# Supplementary Note: Sequence Variants of a Nanobody Modelled against a YgjP-like Metallopeptidase Domain

The target is the YgjP-like metallopeptidase domain-containing protein from Eubacteriales.

Target sequence: MLRARAKRELPARVAAYAAAMGVTPAGVRITSARTRFGSCNARNSLCFSCYLMANAQPAIDYVIVHELAHIRHKNHSAAFWAEVAKVFPDYRTRRAMLFMPALEKETM

Starting nanobody (VHH), numbered sequentially from its first residue: QVQLVESGGGLVQPGGSLRLSCAASGSLSGVTLRGWYRQAPGKQRELVAHIILSNIPKYADSVKGRFTISRDNAKNTVYLQMNSLKPEDTAVYYCNEARLYARNGKLVVDEDSVSWGQGTQVTVSS

Structure prediction before any mutation:
Amino acid sequence: MLRARAKRELPARVAAYAAAMGVTPAGVRITSARTRFGSCNARNSLCFSCYLMANAQPAIDYVIVHELAHIRHKNHSAAFWAEVAKVFPDYRTRRAMLFMPALEKETM
Amino acid sequence: QVQLVESGGGLVQPGGSLRLSCAASGSLSGVTLRGWYRQAPGKQRELVAHIILSNIPKYADSVKGRFTISRDNAKNTVYLQMNSLKPEDTAVYYCNEARLYARNGKLVVDEDSVSWGQGTQVTVSS
């Protein structure tokens, strides 16, 4: 469910924000990681956890923009946050909405 | 099939304002584009503005700075705020909706998903 939604929805959302930000990711992949929602490697390939899809849309979009901003800045400097804020001035609110689904809740 | 209904058209003097609304009967899944087009008598239909998601607008050069597109996903409604209206803005205004998908990292319109409204007349005249 989450994996199918991620594969169906994330590539187009990434393409939309990438165009708006003027960057070009090398690729988009979906994983089942529980340790982080997204990543951007040195070659600008993006990965997103399917568990990101359990979050509200504003938080999902923040993670997309966060990883796209890493195409320009491979750190979390002021310049990185400035790129994020150009798209989402409210990024702190969006980030605070994020949660990772608890495995313990599913087994209980 | 999504049905689209425009409203808010009318007669207004130059320099005036109008707000168009486009209500959808439902929503397409995935990433969607909602747009406003216009057609004046004897002219081809032209893009006025579109919005991808809720926050990625694009405007025709002739309306930049005067028109604002916005989207309320909870109401399945897209708005076009038209300020500083001119006689050349006189046209029938149509809204549309389409699904987008990614091909080679670029957005492509799913042509089979495209829906159009019936149009609303905007007339800017003294």

All structures and all changes in binding described here were computed; none was measured.

## 1. Ile52→Phe, Leu53→Ala, Lys106→Glu and Leu107→Pro

It is the combination of Ile52→Phe and Leu53→Ala in CDR2 with Lys106→Glu and Leu107→Pro in CDR3 whose consequences for binding are reported here: binding was predicted to worsen greatly. In the parent sequence, here the starting design, Leu107 packed against Ala12, Ala15 and Ala16 on a target helix, and Leu53 lay against Tyr17 of the same helix. Ile52 and Lys106 made only marginal contact, with target Ala16 and Ala15. The variant could not be placed reliably, so its contacts are unknown. Replacing Leu53 with the much smaller Ala may have cost nonpolar surface facing Tyr17, but the four substitutions were not separated. The parent sequence was retained.

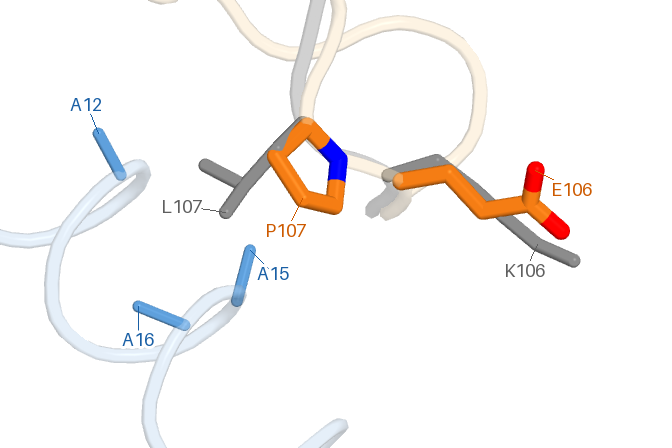
Binder substitutions Leu107→Pro and Lys106→Glu near target Ala12, Ala15 and Ala16, with the old side chains in gray, the new ones in orange and the target residues in blue; the variant is laid onto the earlier design's pose. Throughout, dashed lines are the polar contacts of just the one model drawn; the text follows the consensus of the predictions, so the two can differ.

## 2. Ile56→Leu and Gly105→Tyr

With Ile56→Leu in CDR2 and Gly105→Tyr in CDR3, the predicted hold of the binder on the target tightened. Leu56 packed against target Ala16, Tyr17 and Ala20, exactly the residues that Ile56 had met. Position 105 changed far more: Gly105 had only grazed target Ala15, whereas Tyr105 packed against Pro25, Ala26, Gly27 and Val28, a stretch running from a loop into a strand. The large aromatic side chain, placed where glycine had none, probably accounts for this added contact, although the pair was not tested apart. Both substitutions were carried forward into the new parent sequence.

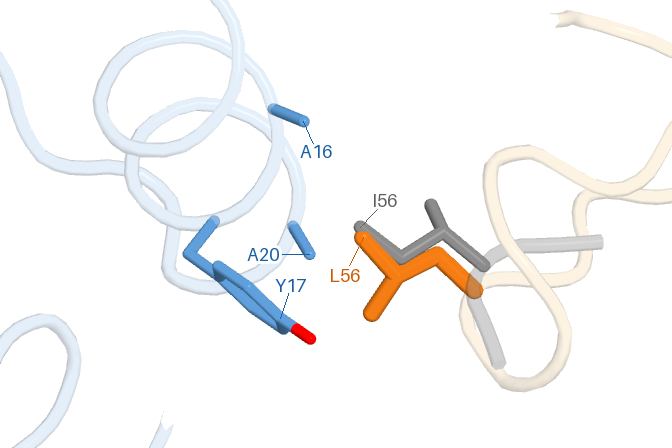
Binder substitution Ile56→Leu beside target Ala16, Tyr17 and Ala20.

## 3. Ile52→Val, Leu53→Tyr, Tyr105→Trp and Leu107→Val

It is binding to the target that was assessed for the variant with Ile52→Val, Leu53→Tyr, Tyr105→Trp and Leu107→Val; it was predicted to bind far less strongly than the parent sequence. In that parent, Tyr105 covered target Pro25 to Val28, Leu107 packed against Ala12, Ala15 and Ala16, and Leu53 met Tyr17, while Ile52 lay at the margin near Ala16. No trustworthy placement was obtained for the variant, so the fate of these contacts cannot be followed. Trp is bulkier than Tyr and may have fitted poorly at position 105, but any of the four substitutions could have contributed. None was kept.

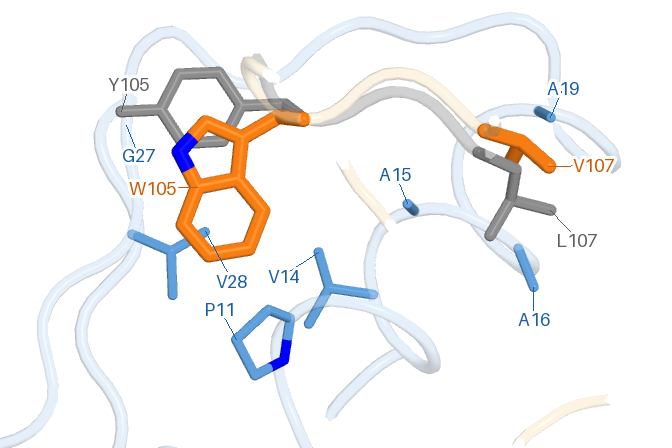
Binder substitutions Tyr105→Trp and Leu107→Val, drawn with target Pro11, Val14, Ala15, Ala16, Ala19, Gly27 and Val28.

## 4. Leu53→Phe and Leu107→Ser

With Leu53→Phe in CDR2 and Leu107→Ser in CDR3 introduced, the predicted affinity of the binder for the target rose. Leu53 had packed against target Tyr17 alone; Phe53 reached Arg13, Ala16 and Tyr17. At position 107, the packing of Leu against Ala12, Ala15 and Ala16 gave way to a hydrogen bond from the Ser side chain to the backbone of Ala16. Nearby, Ile52 now packed against Ala16 and Lys106 against Thr24, while Leu56 lost its contact with Ala16. The larger, aromatic Phe plausibly explains the wider contact at position 53, but the gain in binding belongs to the pair. Both substitutions entered the parent sequence.

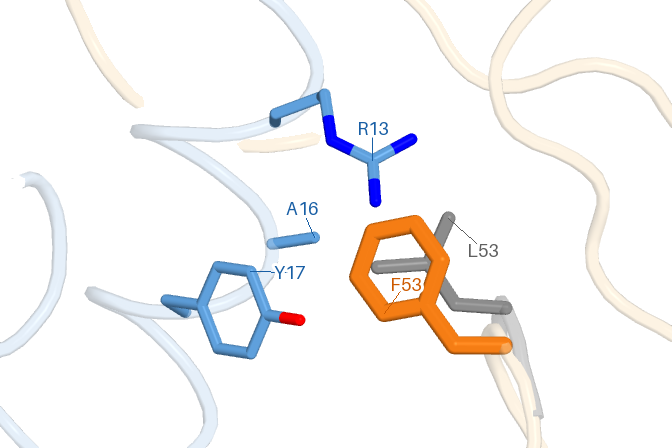
Binder substitution Leu53→Phe beside target Arg13, Ala16 and Tyr17.

## 5. Val31→Leu, Phe53→Tyr, Asn55→Glu and Tyr105→Phe

It is Val31→Leu, Phe53→Tyr, Asn55→Glu and Tyr105→Phe, made together, whose consequences for binding are reported here: binding was predicted to worsen greatly. In the parent sequence, Val31 of CDR1 packed against target Ala12 and Arg13, Phe53 against Arg13, Ala16 and Tyr17, and Tyr105 against Pro25 through Val28. Asn55 sat at the edge of Tyr17, Val87 and Phe88. The model did not settle on a credible arrangement for the variant. Glu55 brought a negative charge to a position held by a neutral side chain, which may have been unfavorable, but the individual effects remain unresolved. The parent sequence stood.

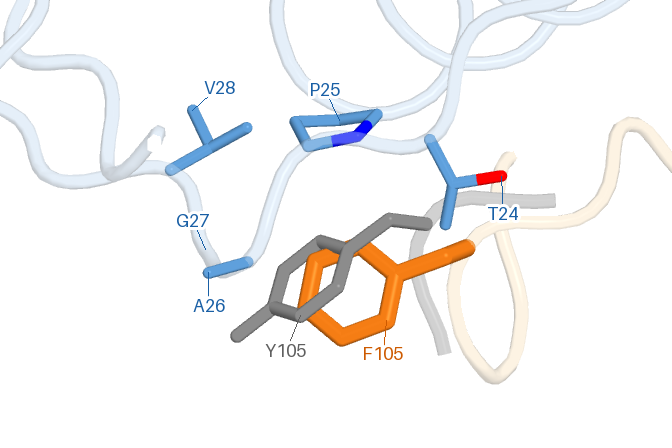
Binder substitution Tyr105→Phe near target Thr24, Pro25, Ala26, Gly27 and Val28.

## 6. Ile52→Ser, Phe53→Met, Leu56→Thr and Tyr105→Trp

With Ile52→Ser, Phe53→Met, Leu56→Thr and Tyr105→Trp, the hold of the binder on the target was predicted to loosen greatly. Three of these positions form the CDR2 surface over the target helix: in the parent sequence Ile52 packed against Ala16, Phe53 against Arg13, Ala16 and Tyr17, and Leu56 against Tyr17 and Ala20. The fourth, Tyr105, covered Pro25 to Val28. The variant's pose was too uncertain to interpret. Ser52 and Thr56 are smaller and more polar than the residues they replaced, so nonpolar packing against the helix was probably weakened, though Met53 and Trp105 may also have mattered. No substitution was carried forward.

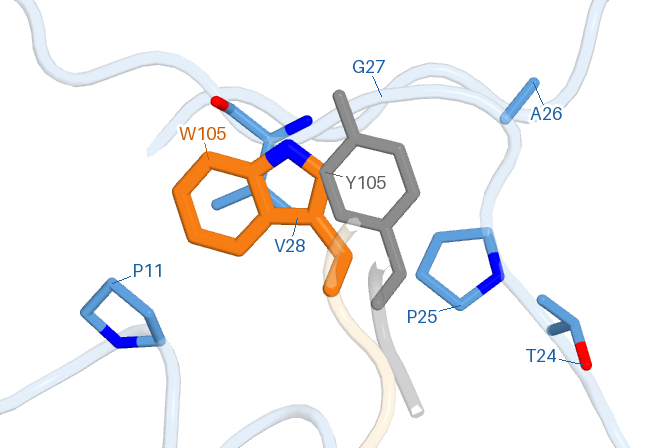
Binder substitution Tyr105→Trp near target Pro11, Thr24, Pro25, Ala26, Gly27 and Val28, with the variant laid onto the earlier design's pose.

## 7. Ile52→Arg and Asn55→Glu

It is binding to the target that was assessed for the Ile52→Arg and Asn55→Glu variant; it was predicted to bind far less strongly than the parent sequence. Ile52 had packed against target Ala16, and Asn55 had made slight contact with Tyr17, Val87 and Phe88. Neither replacement could be assigned contacts, because the variant lacked a dependable pose. Arg52 placed a long, charged side chain where a nonpolar one had met an alanine, a likely mismatch. Glu55 changed at the same time, so the loss cannot be assigned to either residue. The parent sequence was unchanged.

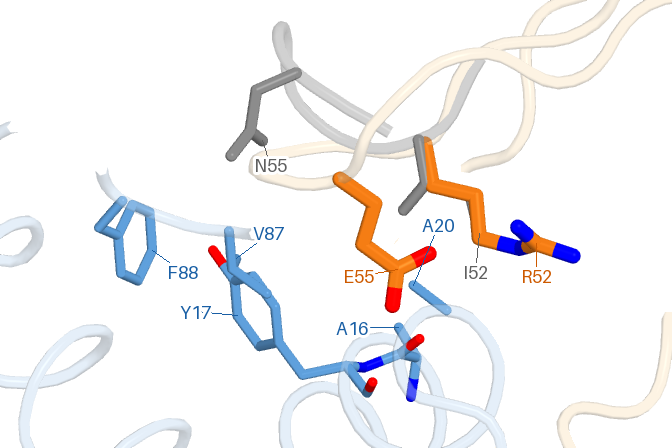
Binder substitutions Asn55→Glu and Ile52→Arg near target Ala16, Tyr17, Ala20, Val87 and Phe88, with the variant laid onto the earlier design's pose.

## 8. Val31→Ile and Tyr105→Gly

With Val31→Ile in CDR1 and Tyr105→Gly in CDR3 introduced, the affinity of the binder for the target was predicted to fall sharply. Val31 had packed against target Ala12 and Arg13, and Tyr105 against Pro25, Ala26, Gly27 and Val28. The complex was not modelled with enough certainty to list new contacts. Glycine has no side chain with which to replace the aromatic surface of Tyr105, so loss of that packing is a reasonable inference. Ile31 is a modest enlargement of Val31, and its own effect was not isolated. Both positions kept their parental residues.

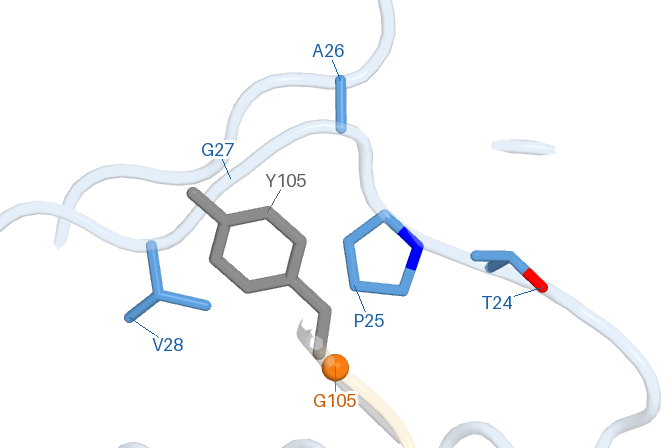
Binder substitution Tyr105→Gly near target Thr24, Pro25, Ala26, Gly27 and Val28.

## 9. Asn55→Phe, Leu56→Phe, Asn104→Thr and Tyr105→Thr

It is Asn55→Phe, Leu56→Phe, Asn104→Thr and Tyr105→Thr whose joint consequences for binding are reported here: binding was predicted to worsen greatly. The modelled binder also adopted a different pose. Phe55 packed against target Lys86, whereas Asn55 had made slight contact with Tyr17, Val87 and Phe88. Phe56 held no lasting contact, although Leu56 had packed against Tyr17 and Ala20. Thr104 lost the faint contact of Asn104 with Thr24, and Thr105 only skimmed Ala19 and Thr24 in place of Tyr105's packing on Pro25 to Val28. The smaller, non-aromatic Thr105 probably could not cover that surface, but the altered pose prevents a residue-by-residue account. The parent sequence was retained.

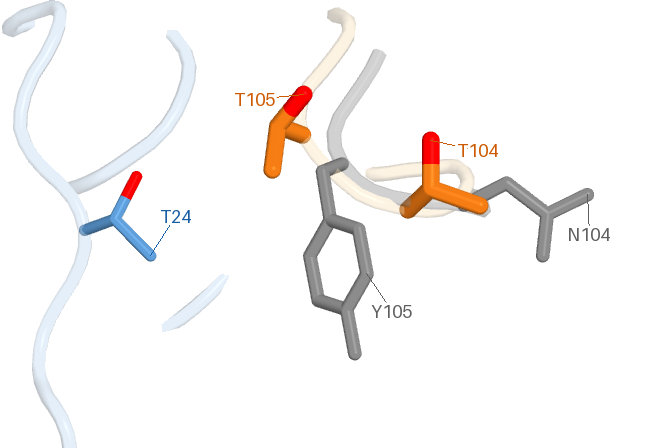
Binder substitutions Tyr105→Thr and Asn104→Thr near target Thr24, with the old binder laid onto the new pose.

## 10. Phe53→Leu and Asn55→Asp

With Phe53→Leu and Asn55→Asp, both in CDR2, the predicted hold of the binder on the target loosened. Leu53 kept the contacts of Phe53 with target Arg13 and Tyr17 but lost Ala16. Asp55 gained a hydrogen bond to Tyr17, a salt bridge with Arg94 and packing against Phe88, yet it also lay close to the like-charged Asp61. Elsewhere, Leu56 gained Ala16 and Ser107 gained Ala15, while Ile52 lost Ala16. Repulsion between Asp55 and Asp61 may have offset part of the new polar contact, though the return to Leu53 could equally have contributed. Neither substitution was adopted.

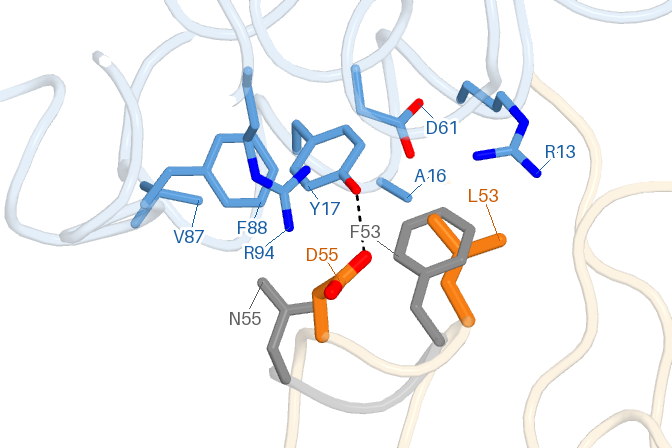
Binder substitutions Asn55→Asp and Phe53→Leu near target Arg13, Ala16, Tyr17, Asp61, Val87, Phe88 and Arg94.

## 11. Asn55→Ser and Ser107→Leu

It is binding to the target that was assessed for the Asn55→Ser and Ser107→Leu variant; it was predicted to bind less strongly than the parent sequence. Ser55 made slight contact with target Tyr17 and Phe88, without the light touch on Val87 that Asn55 had provided. Leu107 packed against Ala15 and Ala16, replacing the hydrogen bond from the Ser107 side chain to the backbone of Ala16. Leu56 gained contact with Ala16, while Lys106 lost Thr24. With packing gained in some places and contacts lost in others, the interface does not clearly explain the decline. Asn55 and Ser107 remained in the parent sequence.

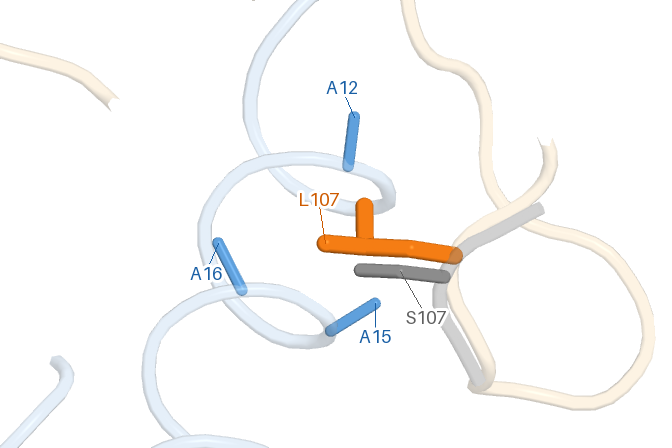
Binder substitution Ser107→Leu near target Ala12, Ala15 and Ala16.

## 12. Asn55→Phe and Tyr105→Ile

With Asn55→Phe in CDR2 and Tyr105→Ile in CDR3 introduced, the affinity of the binder for the target was predicted to fall sharply. Asn55 had been a peripheral neighbor of target Tyr17, Val87 and Phe88, whereas Tyr105 had packed firmly across Pro25, Ala26, Gly27 and Val28. The variant's arrangement at the interface could not be determined with confidence. Ile105 is nonpolar but smaller than Tyr and lacks an aromatic ring, so it was probably a poorer cover for this surface. The simultaneous change from polar Asn55 to bulky Phe leaves the cause open. The parent sequence was kept.

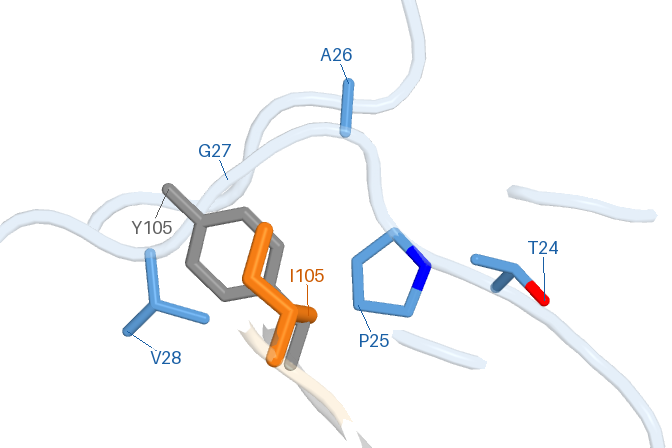
Binder substitution Tyr105→Ile near target Thr24, Pro25, Ala26, Gly27 and Val28.

## 13. Ile52→Glu and Tyr101→Leu

It is Ile52→Glu in CDR2 and Tyr101→Leu in CDR3 whose consequences for binding are reported here: binding was predicted to worsen greatly. Ile52 had packed against target Ala16, and Tyr101 had lain at the fringe of Ala12. No reliable contacts could be assigned after the substitutions. Glu52 introduced a negative charge at a position where a nonpolar side chain had met the small, nonpolar Ala16, which offers a likely reason for the loss. The contribution of Leu101 is unknown. Ile52 and Tyr101 were retained.

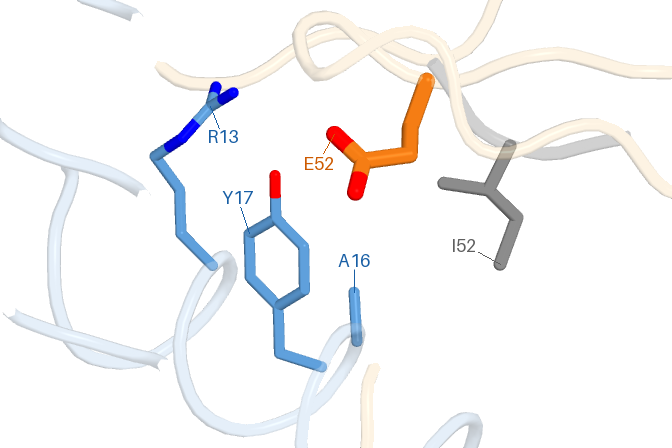
Binder substitution Ile52→Glu near target Arg13, Ala16 and Tyr17.

## 14. Leu28→Ile, Ser54→Asp, Leu56→Ile and Pro57→Ile

With Leu28→Ile in CDR1 and Ser54→Asp, Leu56→Ile and Pro57→Ile in CDR2, the predicted hold of the binder on the target tightened. Ile56 restored the residue of the starting design and packed against target Tyr17 and Ala20, as Leu56 had. Positions 28, 54 and 57 had no lasting target contact with either residue. Ser107 gained packing against Ala15 but lost its hydrogen bond to the backbone of Ala16, and Ile52 no longer packed against that alanine. These contacts do not explain the improvement, and the four substitutions were not separated. All four were carried forward into the parent sequence.

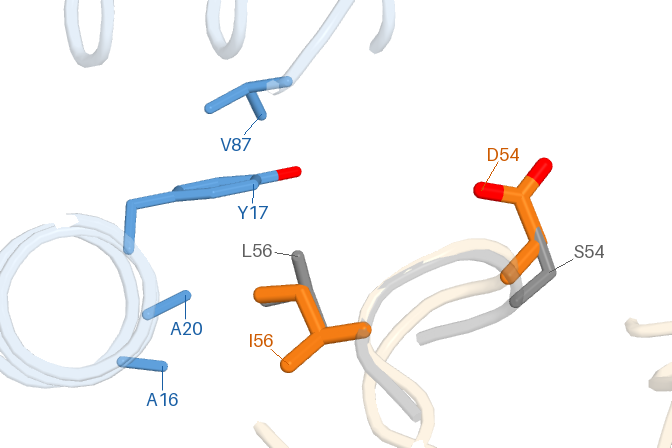
Binder substitutions Leu56→Ile and Ser54→Asp near target Ala16, Tyr17, Ala20 and Val87.

## 15. Phe53→Tyr and Ile56→Met

It is binding to the target that was assessed for the Phe53→Tyr and Ile56→Met variant; it was predicted to bind far less strongly than the parent sequence. Phe53 had packed against target Arg13, Ala16 and Tyr17, and Ile56 against Tyr17 and Ala20, so both substitutions fell on the CDR2 surface facing the helix. The variant had no pose secure enough to show what replaced these contacts. Tyr53 preserved the aromatic ring but added a polar hydroxyl group, which may have suited this position less well. Met56 could also have been responsible. Neither was kept.

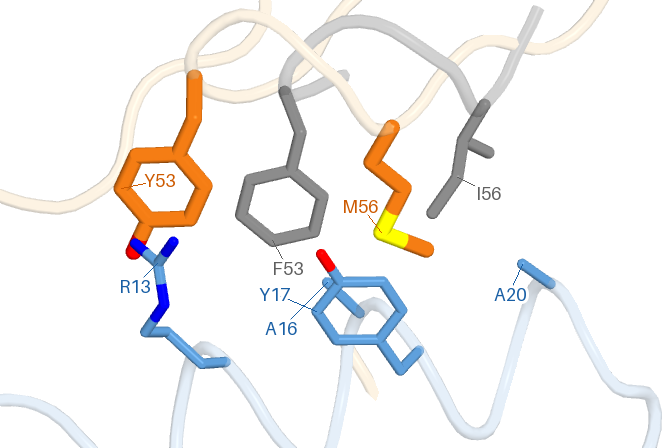
Binder substitutions Ile56→Met and Phe53→Tyr near target Arg13, Ala16, Tyr17 and Ala20.

## 16. Asn55→Asp and Ser107→Asp

With Asn55→Asp in CDR2 and Ser107→Asp in CDR3 introduced, the affinity of the binder for the target was predicted to fall sharply. In the parent sequence, the Asn55 side chain formed a hydrogen bond to the backbone of target Val87, and Ser107 packed against Ala15. The interface of the variant could not be modelled convincingly. Asp107 put a negative charge where a small, neutral residue had met nonpolar Ala15, a probable disadvantage. Asp55 added a second negative charge, and the two effects were not distinguished. The parent sequence was unchanged.

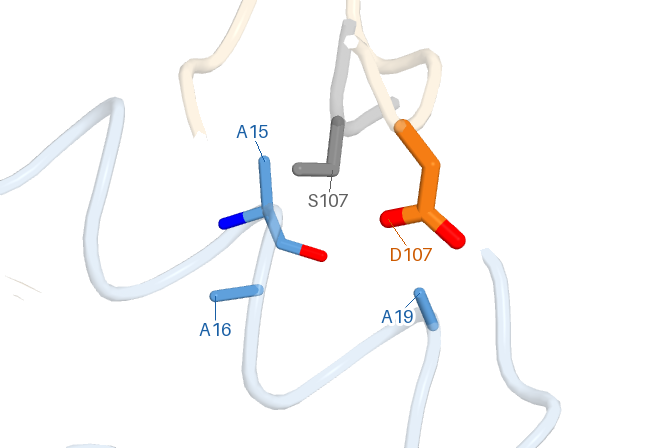
Binder substitution Ser107→Asp near target Ala15, Ala16 and Ala19.

## 17. Val31→Leu and Tyr105→Met

It is Val31→Leu and Tyr105→Met whose consequences for binding are reported here: binding was predicted to worsen greatly. Leu31 still packed against target Ala12 but lost the contact of Val31 with Arg13. Met105 retained Pro25, Gly27 and Val28 but lost Ala26, and neighboring Lys106 no longer packed against Thr24. Met lacks the aromatic ring of Tyr, which may have made it a weaker partner for this surface even where contacts persisted. The shift at position 31 may have added to the loss. Val31 and Tyr105 were retained.

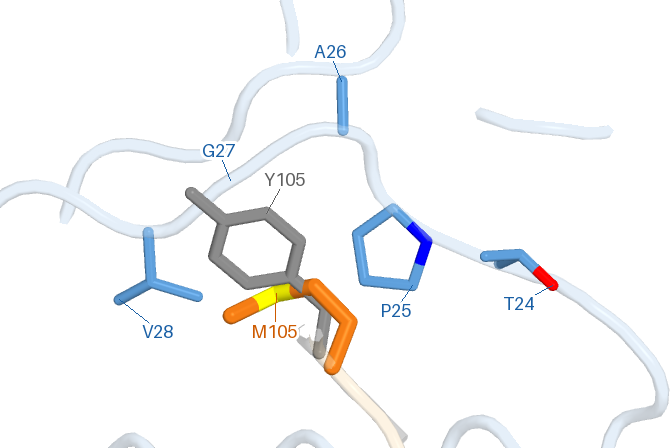
Binder substitution Tyr105→Met near target Thr24, Pro25, Ala26, Gly27 and Val28.

## 18. Val31→Ile, Leu33→Lys, Phe53→Leu and Tyr105→Gly

With Val31→Ile, Leu33→Lys, Phe53→Leu and Tyr105→Gly, the hold of the binder on the target was predicted to loosen greatly. Ile31 kept the packing of Val31 against target Ala12 and Arg13, and position 33 had no lasting contact with either residue. Leu53 retained Arg13 and Tyr17 but lost Ala16, which Ile56 now touched. Gly105 only brushed Ala15, Thr24 and Pro25, and Lys106 lost Thr24. The missing aromatic side chain at position 105 is the clearest loss of contact and a likely contributor, although the variant did not isolate it. No substitution was carried forward.

## 19. Asn104→Pro and Ser107→Asn

It is binding to the target that was assessed for the Asn104→Pro and Ser107→Asn variant; it was predicted to bind far less strongly than the parent sequence. Asn104 had made slight contact with target Thr24, and Ser107 had packed against Ala15. The position of the altered CDR3 on the target remained unresolved. Asn107 is larger than Ser and still polar, which may have been awkward against the small, nonpolar Ala15, but Pro104 could have been equally disruptive. The parent sequence therefore remained that of variant 14.

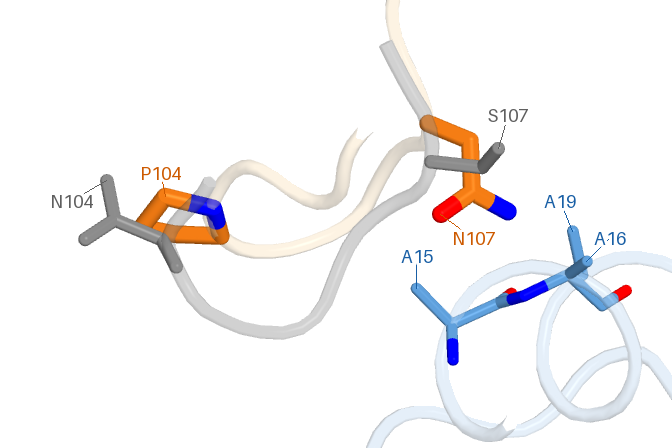
Binder substitutions Ser107→Asn and Asn104→Pro near target Ala15, Ala16 and Ala19, with the variant laid onto the earlier design's pose.

## Final design and what the target favors

The best design overall combined Leu28→Ile, Leu53→Phe, Ser54→Asp, Pro57→Ile, Gly105→Tyr and Leu107→Ser, with Ile56 as in the starting design. It was predicted to bind far more strongly than that design, through a confidently modelled interface.

Final sequence: QVQLVESGGGLVQPGGSLRLSCAASGSISGVTLRGWYRQAPGKQRELVAHIIFDNIIKYADSVKGRFTISRDNAKNTVYLQMNSLKPEDTAVYYCNEARLYARNYKSVVDEDSVSWGQGTQVTVSS

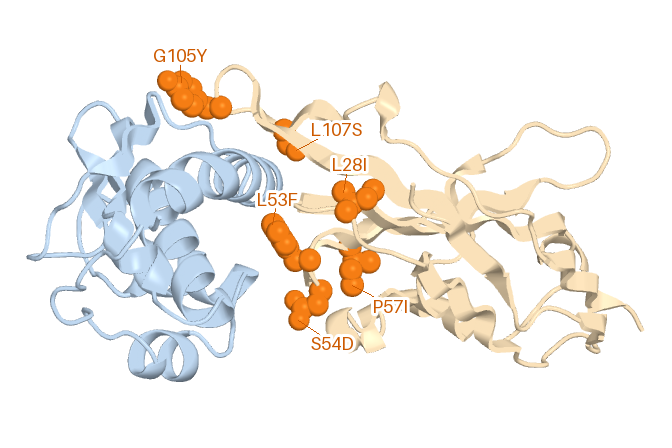
The whole final complex, with the target in pale blue, the binder in pale orange and the side chains that differ from the start shown as orange spheres.

The predictions favor a binder that covers two neighboring surfaces of the target: the helix around Ala12 to Ala20, and the stretch from Thr24 to Val28. Tyr105 served the second. Trp, Phe, Gly, Thr, Ile and Met all accompanied large predicted losses there, which favors keeping Tyr, although each was tested alongside other changes.

On the helix, position 53 favored Phe, which packed against Arg13, Ala16 and Tyr17. Leu made narrower contact, and variants with Ala, Tyr or Met fared much worse, always in combination. Position 56 accepted Ile or Leu against Tyr17 and Ala20; Thr, Phe and Met appeared only in much weaker variants. Ile52 is best left alone, since polar, charged and other nonpolar replacements all coincided with large losses. Val31 contacted Ala12 and Arg13, but its replacements always accompanied a change at Tyr105, so its own importance is uncertain.

Position 107 favored small, neutral Ser beside Ala15. Leu was workable in earlier designs, whereas variants with Pro, Val, Asp or Asn were much weaker. Asn55, bonded to the backbone of Val87, is also worth preserving: Asp, Glu, Ser and Phe all occurred in weaker variants, and Asp can approach target Asp61. Ala102, packed against Pro11, was never varied, and Lys106, beside Thr24, was replaced only once, by Glu in a much weaker combination.

The changes at positions 28, 54 and 57 came with an improvement but made no lasting contact, so they offer no clear chemical rule. Overall, the predictions favor an aromatic residue at 105 and at 53, compact nonpolar residues at 52 and 56, and small or neutral polar residues at 107 and 55. They advise against placing charge at 52, 55 or 107, or giving up the aromatic side chain at 105.